The target is a peptidase inhibitor family I36 protein from Streptomyces.

Target sequence: MRNIPLRTITFGAAFSAALTLTLSGTAQADGDGDCTDTGNICVYDGTEWGATGGHYDLNDPHSSLAGLDWIGGGTGDVNDDISSMAVRGPYTSCIGFVFWKDTGYSGAWKLGFSYNASPASLDGTIYNNAISSFKKDC

Starting minibinder sequence: QVLDVRIRGDRMYVRFDGRVREIDNIDDFLDWDGFSDRLRDRIRDSIRNARDRLRDYDDDDDDDDRRRRRMVFVFDLDELQ

The two are predicted to dock like this:
Amino acid sequence: MRNIPLRTITFGAAFSAALTLTLSGTAQADGDGDCTDTGNICVYDGTEWGATGGHYDLNDPHSSLAGLDWIGGGTGDVNDDISSMAVRGPYTSCIGFVFWKDTGYSGAWKLGFSYNASPASLDGTIYNNAISSFKKDC
Amino acid sequence: QVLDVRIRGDRMYVRFDGRVREIDNIDDFLDWDGFSDRLRDRIRDSIRNARDRLRDYDDDDDDDDRRRRRMVFVFDLDELQ
Repeated sequence: MRNIPLRTITFGAAFSAALTLTLSGTAQADGDGDCTDTGNICVYDGTEWGATGGHYDLNDPHSSLAGLDWIGGGTGDVNDDISSMAVRGPYTSCIGFVFWKDTGYSGAWKLGFSYNASPASLDGTIYNNAISSFKKDC
Repeated sequence: QVLDVRIRGDRMYVRFDGRVREIDNIDDFLDWDGFSDRLRDRIRDSIRNARDRLRDYDDDDDDDDRRRRRMVFVFDLDELQ
């Protein structure tokens, strides 16, 4: 089971209040601007891996990228605004990083990369400025 | 109907209509009847452009790194049209 669905049964407000805040990963490094850790992926507002805009470091699953504000530049949030990606790390036989068009890991397409598969530009693709959810999928 | 295109190093595989086959390039597969010109162009351009920029990055990497890379492109053709 995924990790703690809060969607179980007739749940009084007490269940939702007690759970939604304490399970946010305080040990997770998403959104601290550190793109040097292996196994993370950084996404960029501009092409060329941050040449012209903000960045955001991703590790945890995000069924929506809305509300993840660009770090170090750019305006707004990551949602529908990614134009390049970079990862440094060990190779793997699985895909690793997967991006979807719509929230909830859904939509008309998804795009996946293994480690060290770092597109310098999504220009000219349907993926440019169009990604809304992310998770590692192995 | 779902089109699943996977790249493993220099090799490309397509899953479509319940079959998996290795192909040399996506253009040969997209000539198959049933793809509109618009859909064919969108799919081809997205795969080609993403792969070409990855190849430019590879100019700094060795051959073993390139051979280990994996890419996947999945399209829901009903929604994409």

All structures and binding effects described here are computed predictions, not experimental results.

The first step changes the binder's Leu80 to Phe, and the variant scores far below the starting design. Leu80 sits in a loop, lightly brushing the target's Ala108, Trp109 and Ile126. With Phe, no reliable binding arrangement emerges. The ring may be a poor fit, but there are no new contacts to check that against. Leu80 stays.

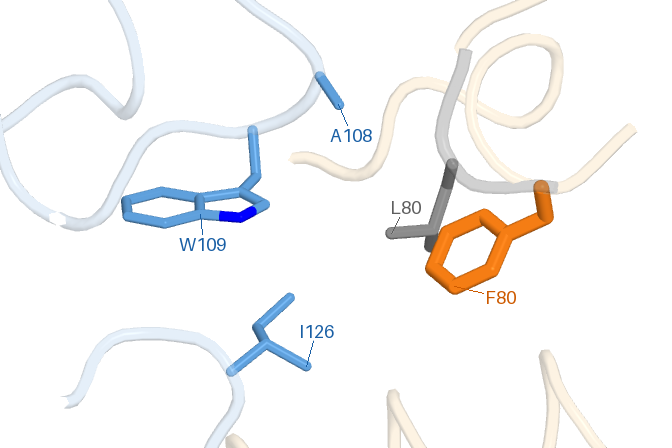
Leu80 to Phe, overlaid on the earlier design's pose near target Ala108, Trp109 and Ile126, with the old side chain gray, the new one orange and target residues blue. These views use one predicted model apiece and draw its polar contacts as dashes; the description keeps to bonds found in a majority of the models.

Next, the binder's Ala50 to Leu and Arg70 to Phe together score above the starting design. In the first helix, Ala50 only grazes the target's Thr125, whereas Leu reaches Leu111, Pro119 and Tyr127, a patch well suited to a nonpolar side chain. In the binder's fourth strand, Phe70 keeps the backbone hydrogen bonds to target Ser114 and adds contact with Ile95. Either change could help by burying hydrophobic surface. Both are carried forward in what is now the working design.

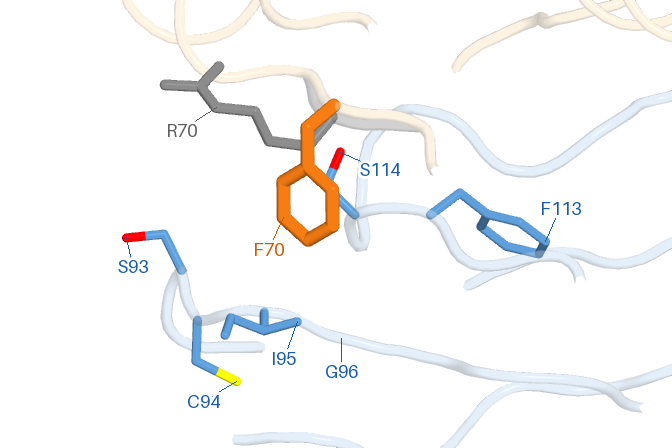
Arg70 to Phe, with target Ile95, Gly96, Phe113 and Ser114 among the residues drawn.

Changing the binder's Arg42 to Asn and Phe73 to Asn scores far below the working design. Position 42, in the first helix, has only marginal contact with target Ile126 either way. On the strand, Phe73 rests against the target's Leu111 and Tyr127, while Asn73 just skims Ile95, and the binder docks differently. Losing a ring from this hydrophobic patch is the likelier cause, though the changes are not tested separately. Neither is kept.

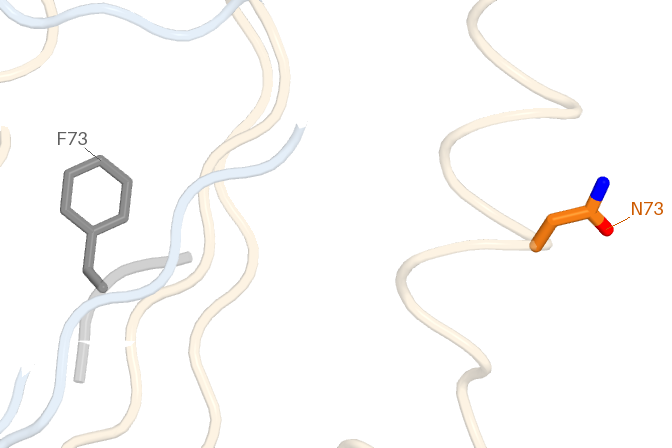
Phe73 to Asn, with the old binder overlaid on the new pose and no target residue near enough to draw.

With the binder's Ser46 to Asp and Leu80 to Ala, the score falls far below the working design's. Ser46, in the first helix, hydrogen bonds to the backbone of target Ile126. Asp stays beside Thr125, Ile126 and Tyr127 but loses that bond, and binder Asn49 loses its bond to target Gly124. Ala80 retains only a faint contact with Ala108. A charge in a close-fitting site, the shortened loop side chain, or both could be responsible. The pair is dropped.

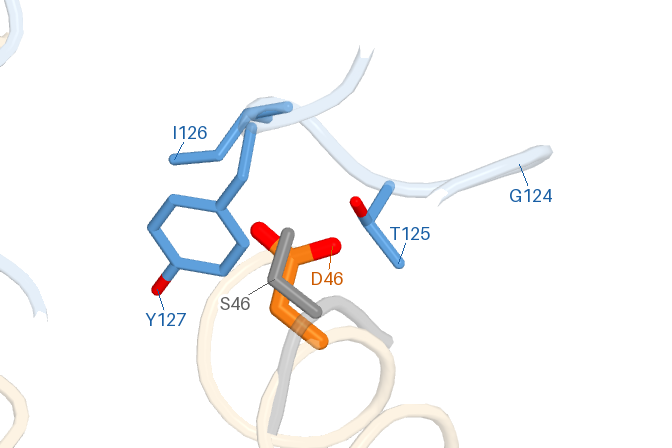
Ser46 to Asp beside target Gly124, Thr125, Ile126 and Tyr127.

The binder's Ser46 to Thr scores about level with the working design. Thr preserves the hydroxyl and the bond to the target's Ile126 backbone, and it adds close contact with that residue. Meanwhile, binder Leu50 loses contact with target Tyr127, which may offset the gain. Ser46 is retained.

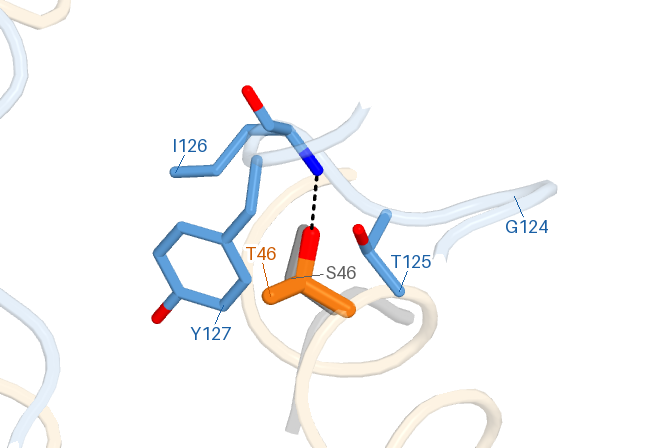
Ser46 to Thr against the target's Gly124 to Tyr127 segment.

Changing Asp65 to Glu, in the binder's second helix, leaves the score essentially unchanged. Asp hydrogen bonds to target Tyr115, while the longer Glu lies against it instead. The charge is the same, and one contact seems about as useful as the other. Asp65 stays.

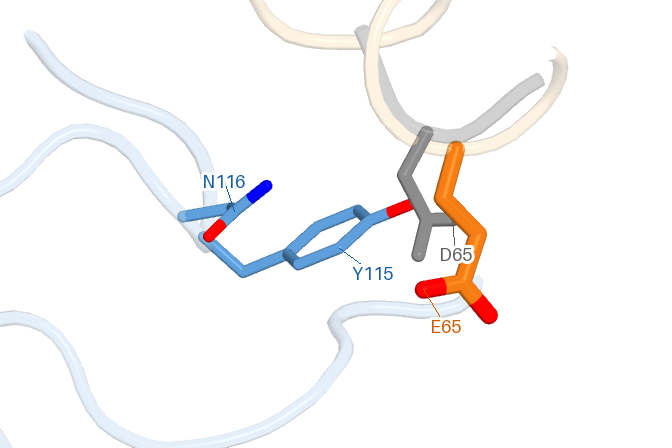
Asp65 to Glu near target Tyr115 and Asn116.

Phe75 to Tyr, on the binder's strand, also scores on a par with the working design. Tyr keeps the contact with target Ile126, reaches Trp109 and hydrogen bonds to Tyr127. Elsewhere, binder Asp65 gains contacts with target Asn116, and binder Phe70 leaves Ile95. The new bond may only repay the cost of taking a hydroxyl out of water. The change is not adopted.

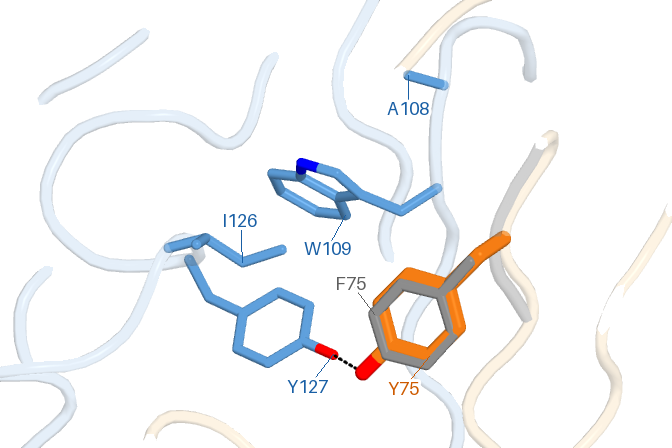
Tyr replacing Phe75, with target Ala108, Trp109, Ile126 and Tyr127.

The next step, the binder's Asn49 to His, scores neither above nor below the working design. Both side chains hydrogen bond from the first helix to the backbone of target Gly124, so His appears able to do the same job. It lies closer against Gly124, while binder Leu54 loses contact with target Pro119. Asn49 remains.

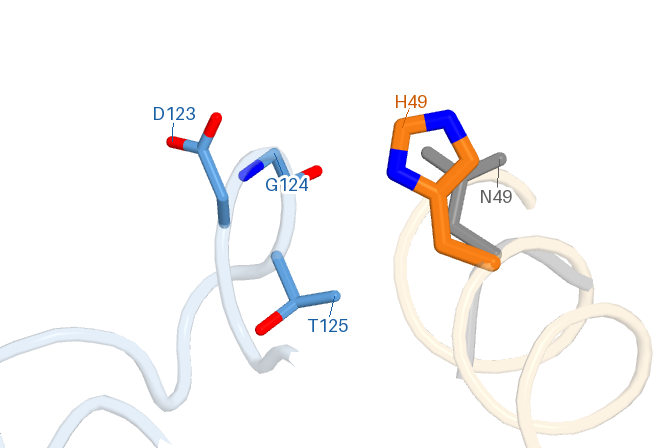
Asn49 to His beside target Asp123, Gly124 and Thr125.

Arg53 to Gln and Tyr57 to Gly, both in the binder's first helix, score above the working design. Arg53 bonds to the backbone of target Ala120 and Asp123. Gln53 bonds to the backbone of Ala120 and Ser121, a role that suits a neutral amide. Gly57 gives up Tyr's contacts with target Trp49, Ala86 and Arg88, and binder Arg55 loses both its contact with Trp49 and its salt bridge to Glu48. That patch is evidently dispensable here, but the contacts do not explain the gain or show which change provides it. Both join the working design.

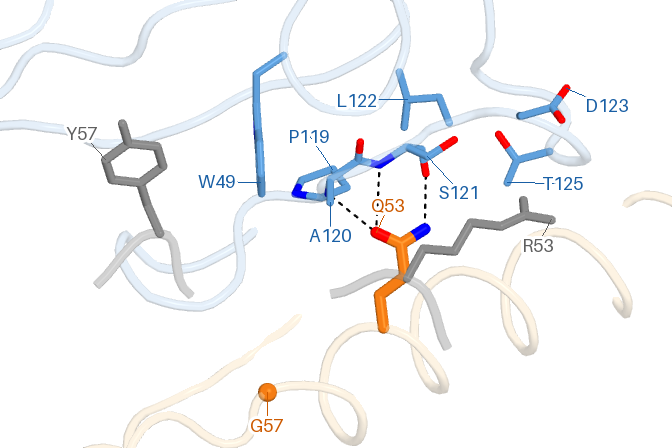
Arg53 to Gln and Tyr57 to Gly, with target Trp49, Ala120, Ser121 and Asp123 among the residues drawn.

Glu79 to Ala, in the binder loop after the strand, makes no real difference to the score. Ala still touches target Ala108 but loses the hydrogen bond to its backbone, suggesting that this bond contributes little. The working design keeps Glu79.

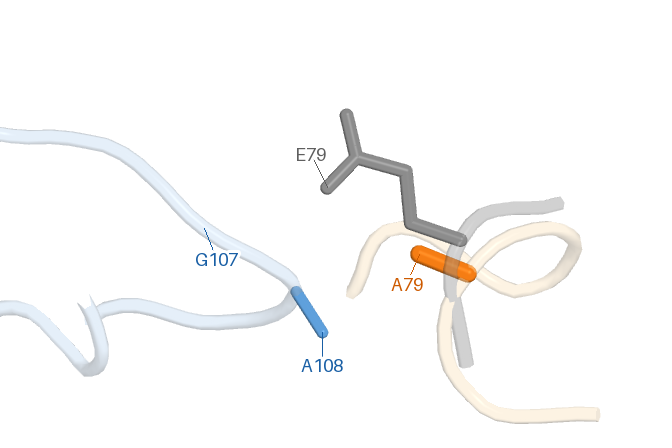
Glu79 to Ala next to target Gly107 and Ala108.

Combining the binder's Ser46 to Tyr with Phe70 to Trp scores far below the working design. Tyr46 touches target Ile126 but loses the bond to its backbone, along with the contacts with Thr125 and Tyr127. Trp70 keeps the bonds to Ser114 and spreads onto Gly96 and Gly112. The losses suggest that position 46 cannot accommodate a ring, although Trp70 may share the blame. Both are discarded.

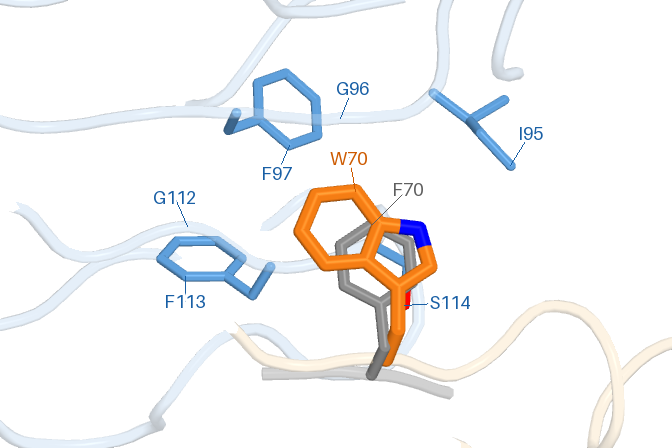
Phe70 to Trp, shown with target Gly96, Gly112, Phe113, Ser114 and neighbors.

The binder's Val74 to Tyr and Leu80 to Asn likewise score far below the working design. Tyr74 preserves the strand's backbone bond and contact with target Lys110. Asn80 trades nonpolar contact with Ala108 for a bond to its backbone, and binder Asn49 again loses its bond to Gly124. Larger, smaller and polar replacements for Leu80 have now all appeared in much lower-scoring variants. Leucine's shape may matter, though only Phe is tested alone. Neither change is kept.

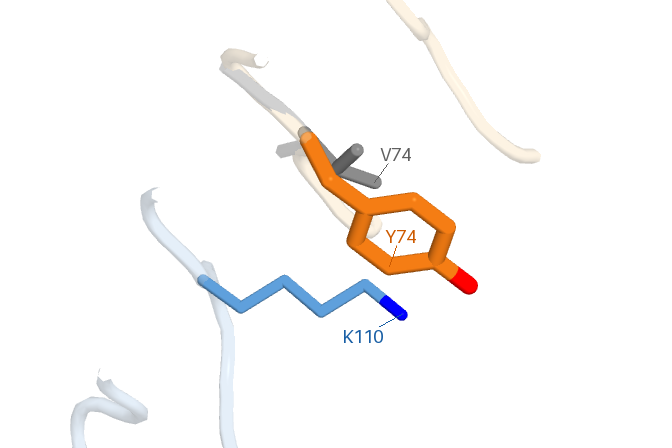
Val74 to Tyr beside target Lys110.

When the binder's Asp65 to Glu is paired with Met71 to Ile, the score roughly matches the working design's. This time Glu65 reproduces Asp's bonds to target Tyr115 and Asn116. On the strand, position 71 exchanges contact with Ala117 for contact with Phe113, apparently an even trade between hydrophobic side chains. The pair is set aside.

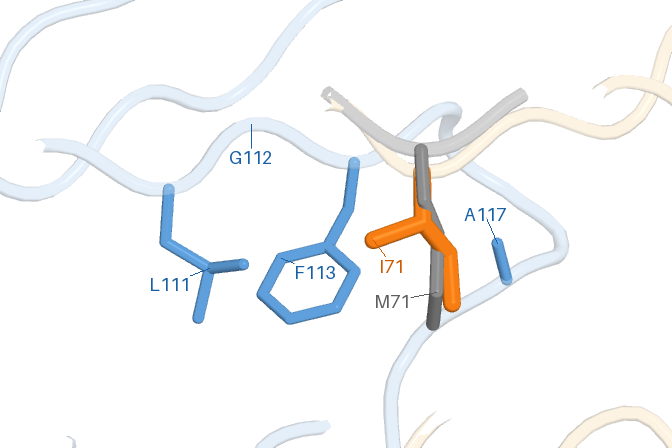
Met71 to Ile among target Leu111, Gly112, Phe113 and Ala117.

Changing the binder's Phe70 to Thr and Glu79 to Asp produces a score close to the working design's. Thr70 loses the ring's contacts with target Phe113 and Ser114 but keeps the backbone bonds, while binder Met71 picks up contact with Phe113. Asp79 touches Ala108 without bonding to it. Position 70 thus seems to work mainly through its backbone, which hints that Leu50 mattered more in the earlier gain. Phe70 and Glu79 stay.

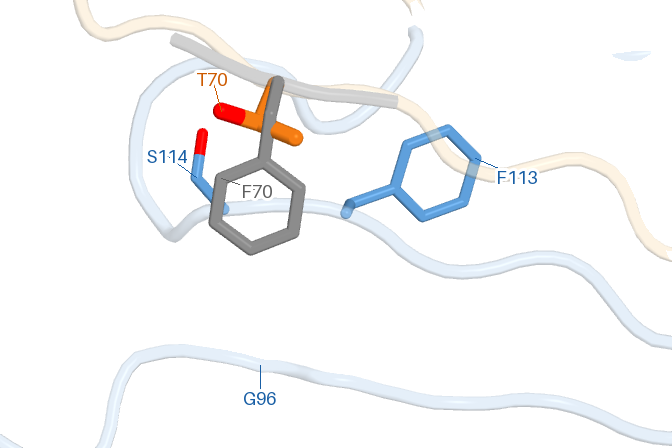
Phe70 to Thr near target Gly96, Phe113 and Ser114.

The binder's Ser46 to Thr, tried again with Gln53 and Gly57 in place, scores above the working design. As before, Thr keeps the bond to the target's Ile126 backbone and adds contact with that residue, but now Leu50 holds on to Tyr127. Binder Asn49 shifts its bond from target Gly124 to Asp123 and meets Thr125, while binder Met71 reaches Leu111. The value of the extra methyl group seems to depend on how the surrounding helix sits. Thr46 is carried forward.

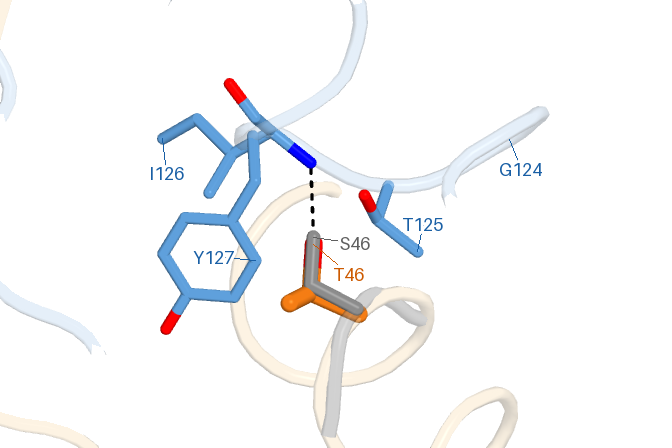
Thr in place of Ser46, with target Gly124, Thr125, Ile126 and Tyr127.

Val74 to Thr, on the binder's strand, scores much the same as the working design. The two side chains have similar branched shapes, and both the backbone bond and the contact with target Lys110 persist. The hydroxyl brings no evident benefit, so Val74 stays.

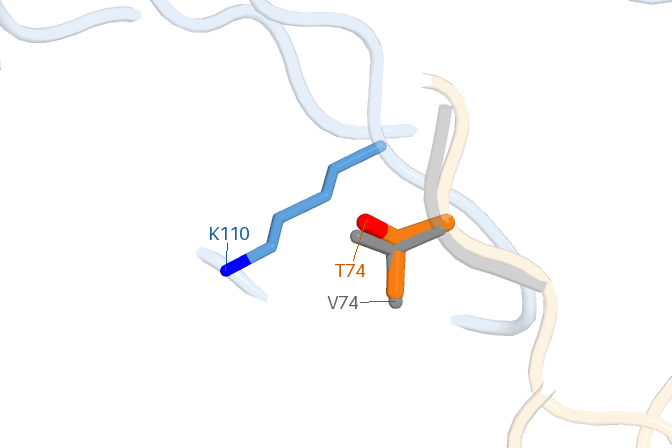
Val74 to Thr alongside target Lys110.

The best design carries Thr46, Leu50, Gln53, Gly57 and Phe70. It scores far above the starting design, and its interface is predicted with confidence.

Final sequence: QVLDVRIRGDRMYVRFDGRVREIDNIDDFLDWDGFSDRLRDRIRDTIRNLRDQLRDGDDDDDDDDRRRRFMVFVFDLDELQ

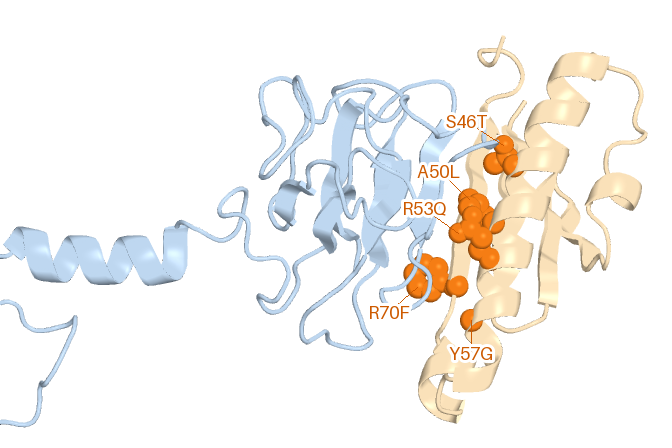
The final complex, with the target pale blue, the binder pale orange and side chains that differ from the start as orange spheres.

Against this target, the predictions favor a strand and a helix working together. Binder positions 70, 72, 74 and 76 pair through their backbones with target Ser114, Gly112, Lys110 and Ala108, with some latitude in side chain at 70 and 74. Hydrophobic binder residues cover the adjoining surface: Leu50 and Phe73 meet Leu111 and Tyr127, Met71 meets Phe113, and an aromatic ring at 75 lies by Trp109.

Along the helix, the predictions favor a small hydroxyl side chain at binder position 46, preferably Thr in the final setting, bonded to the target's Ile126 backbone. Neutral polar residues at 49 and 53 suit the backbone of the target's Ala120 to Gly124 loop. Position 57 needs no target contact, and 65 and 79 tolerate modest changes. The predictions argue most directly for keeping Leu80. On the less certain evidence of paired changes, they also argue against a charged or bulky residue at 46 and a small polar one at 73.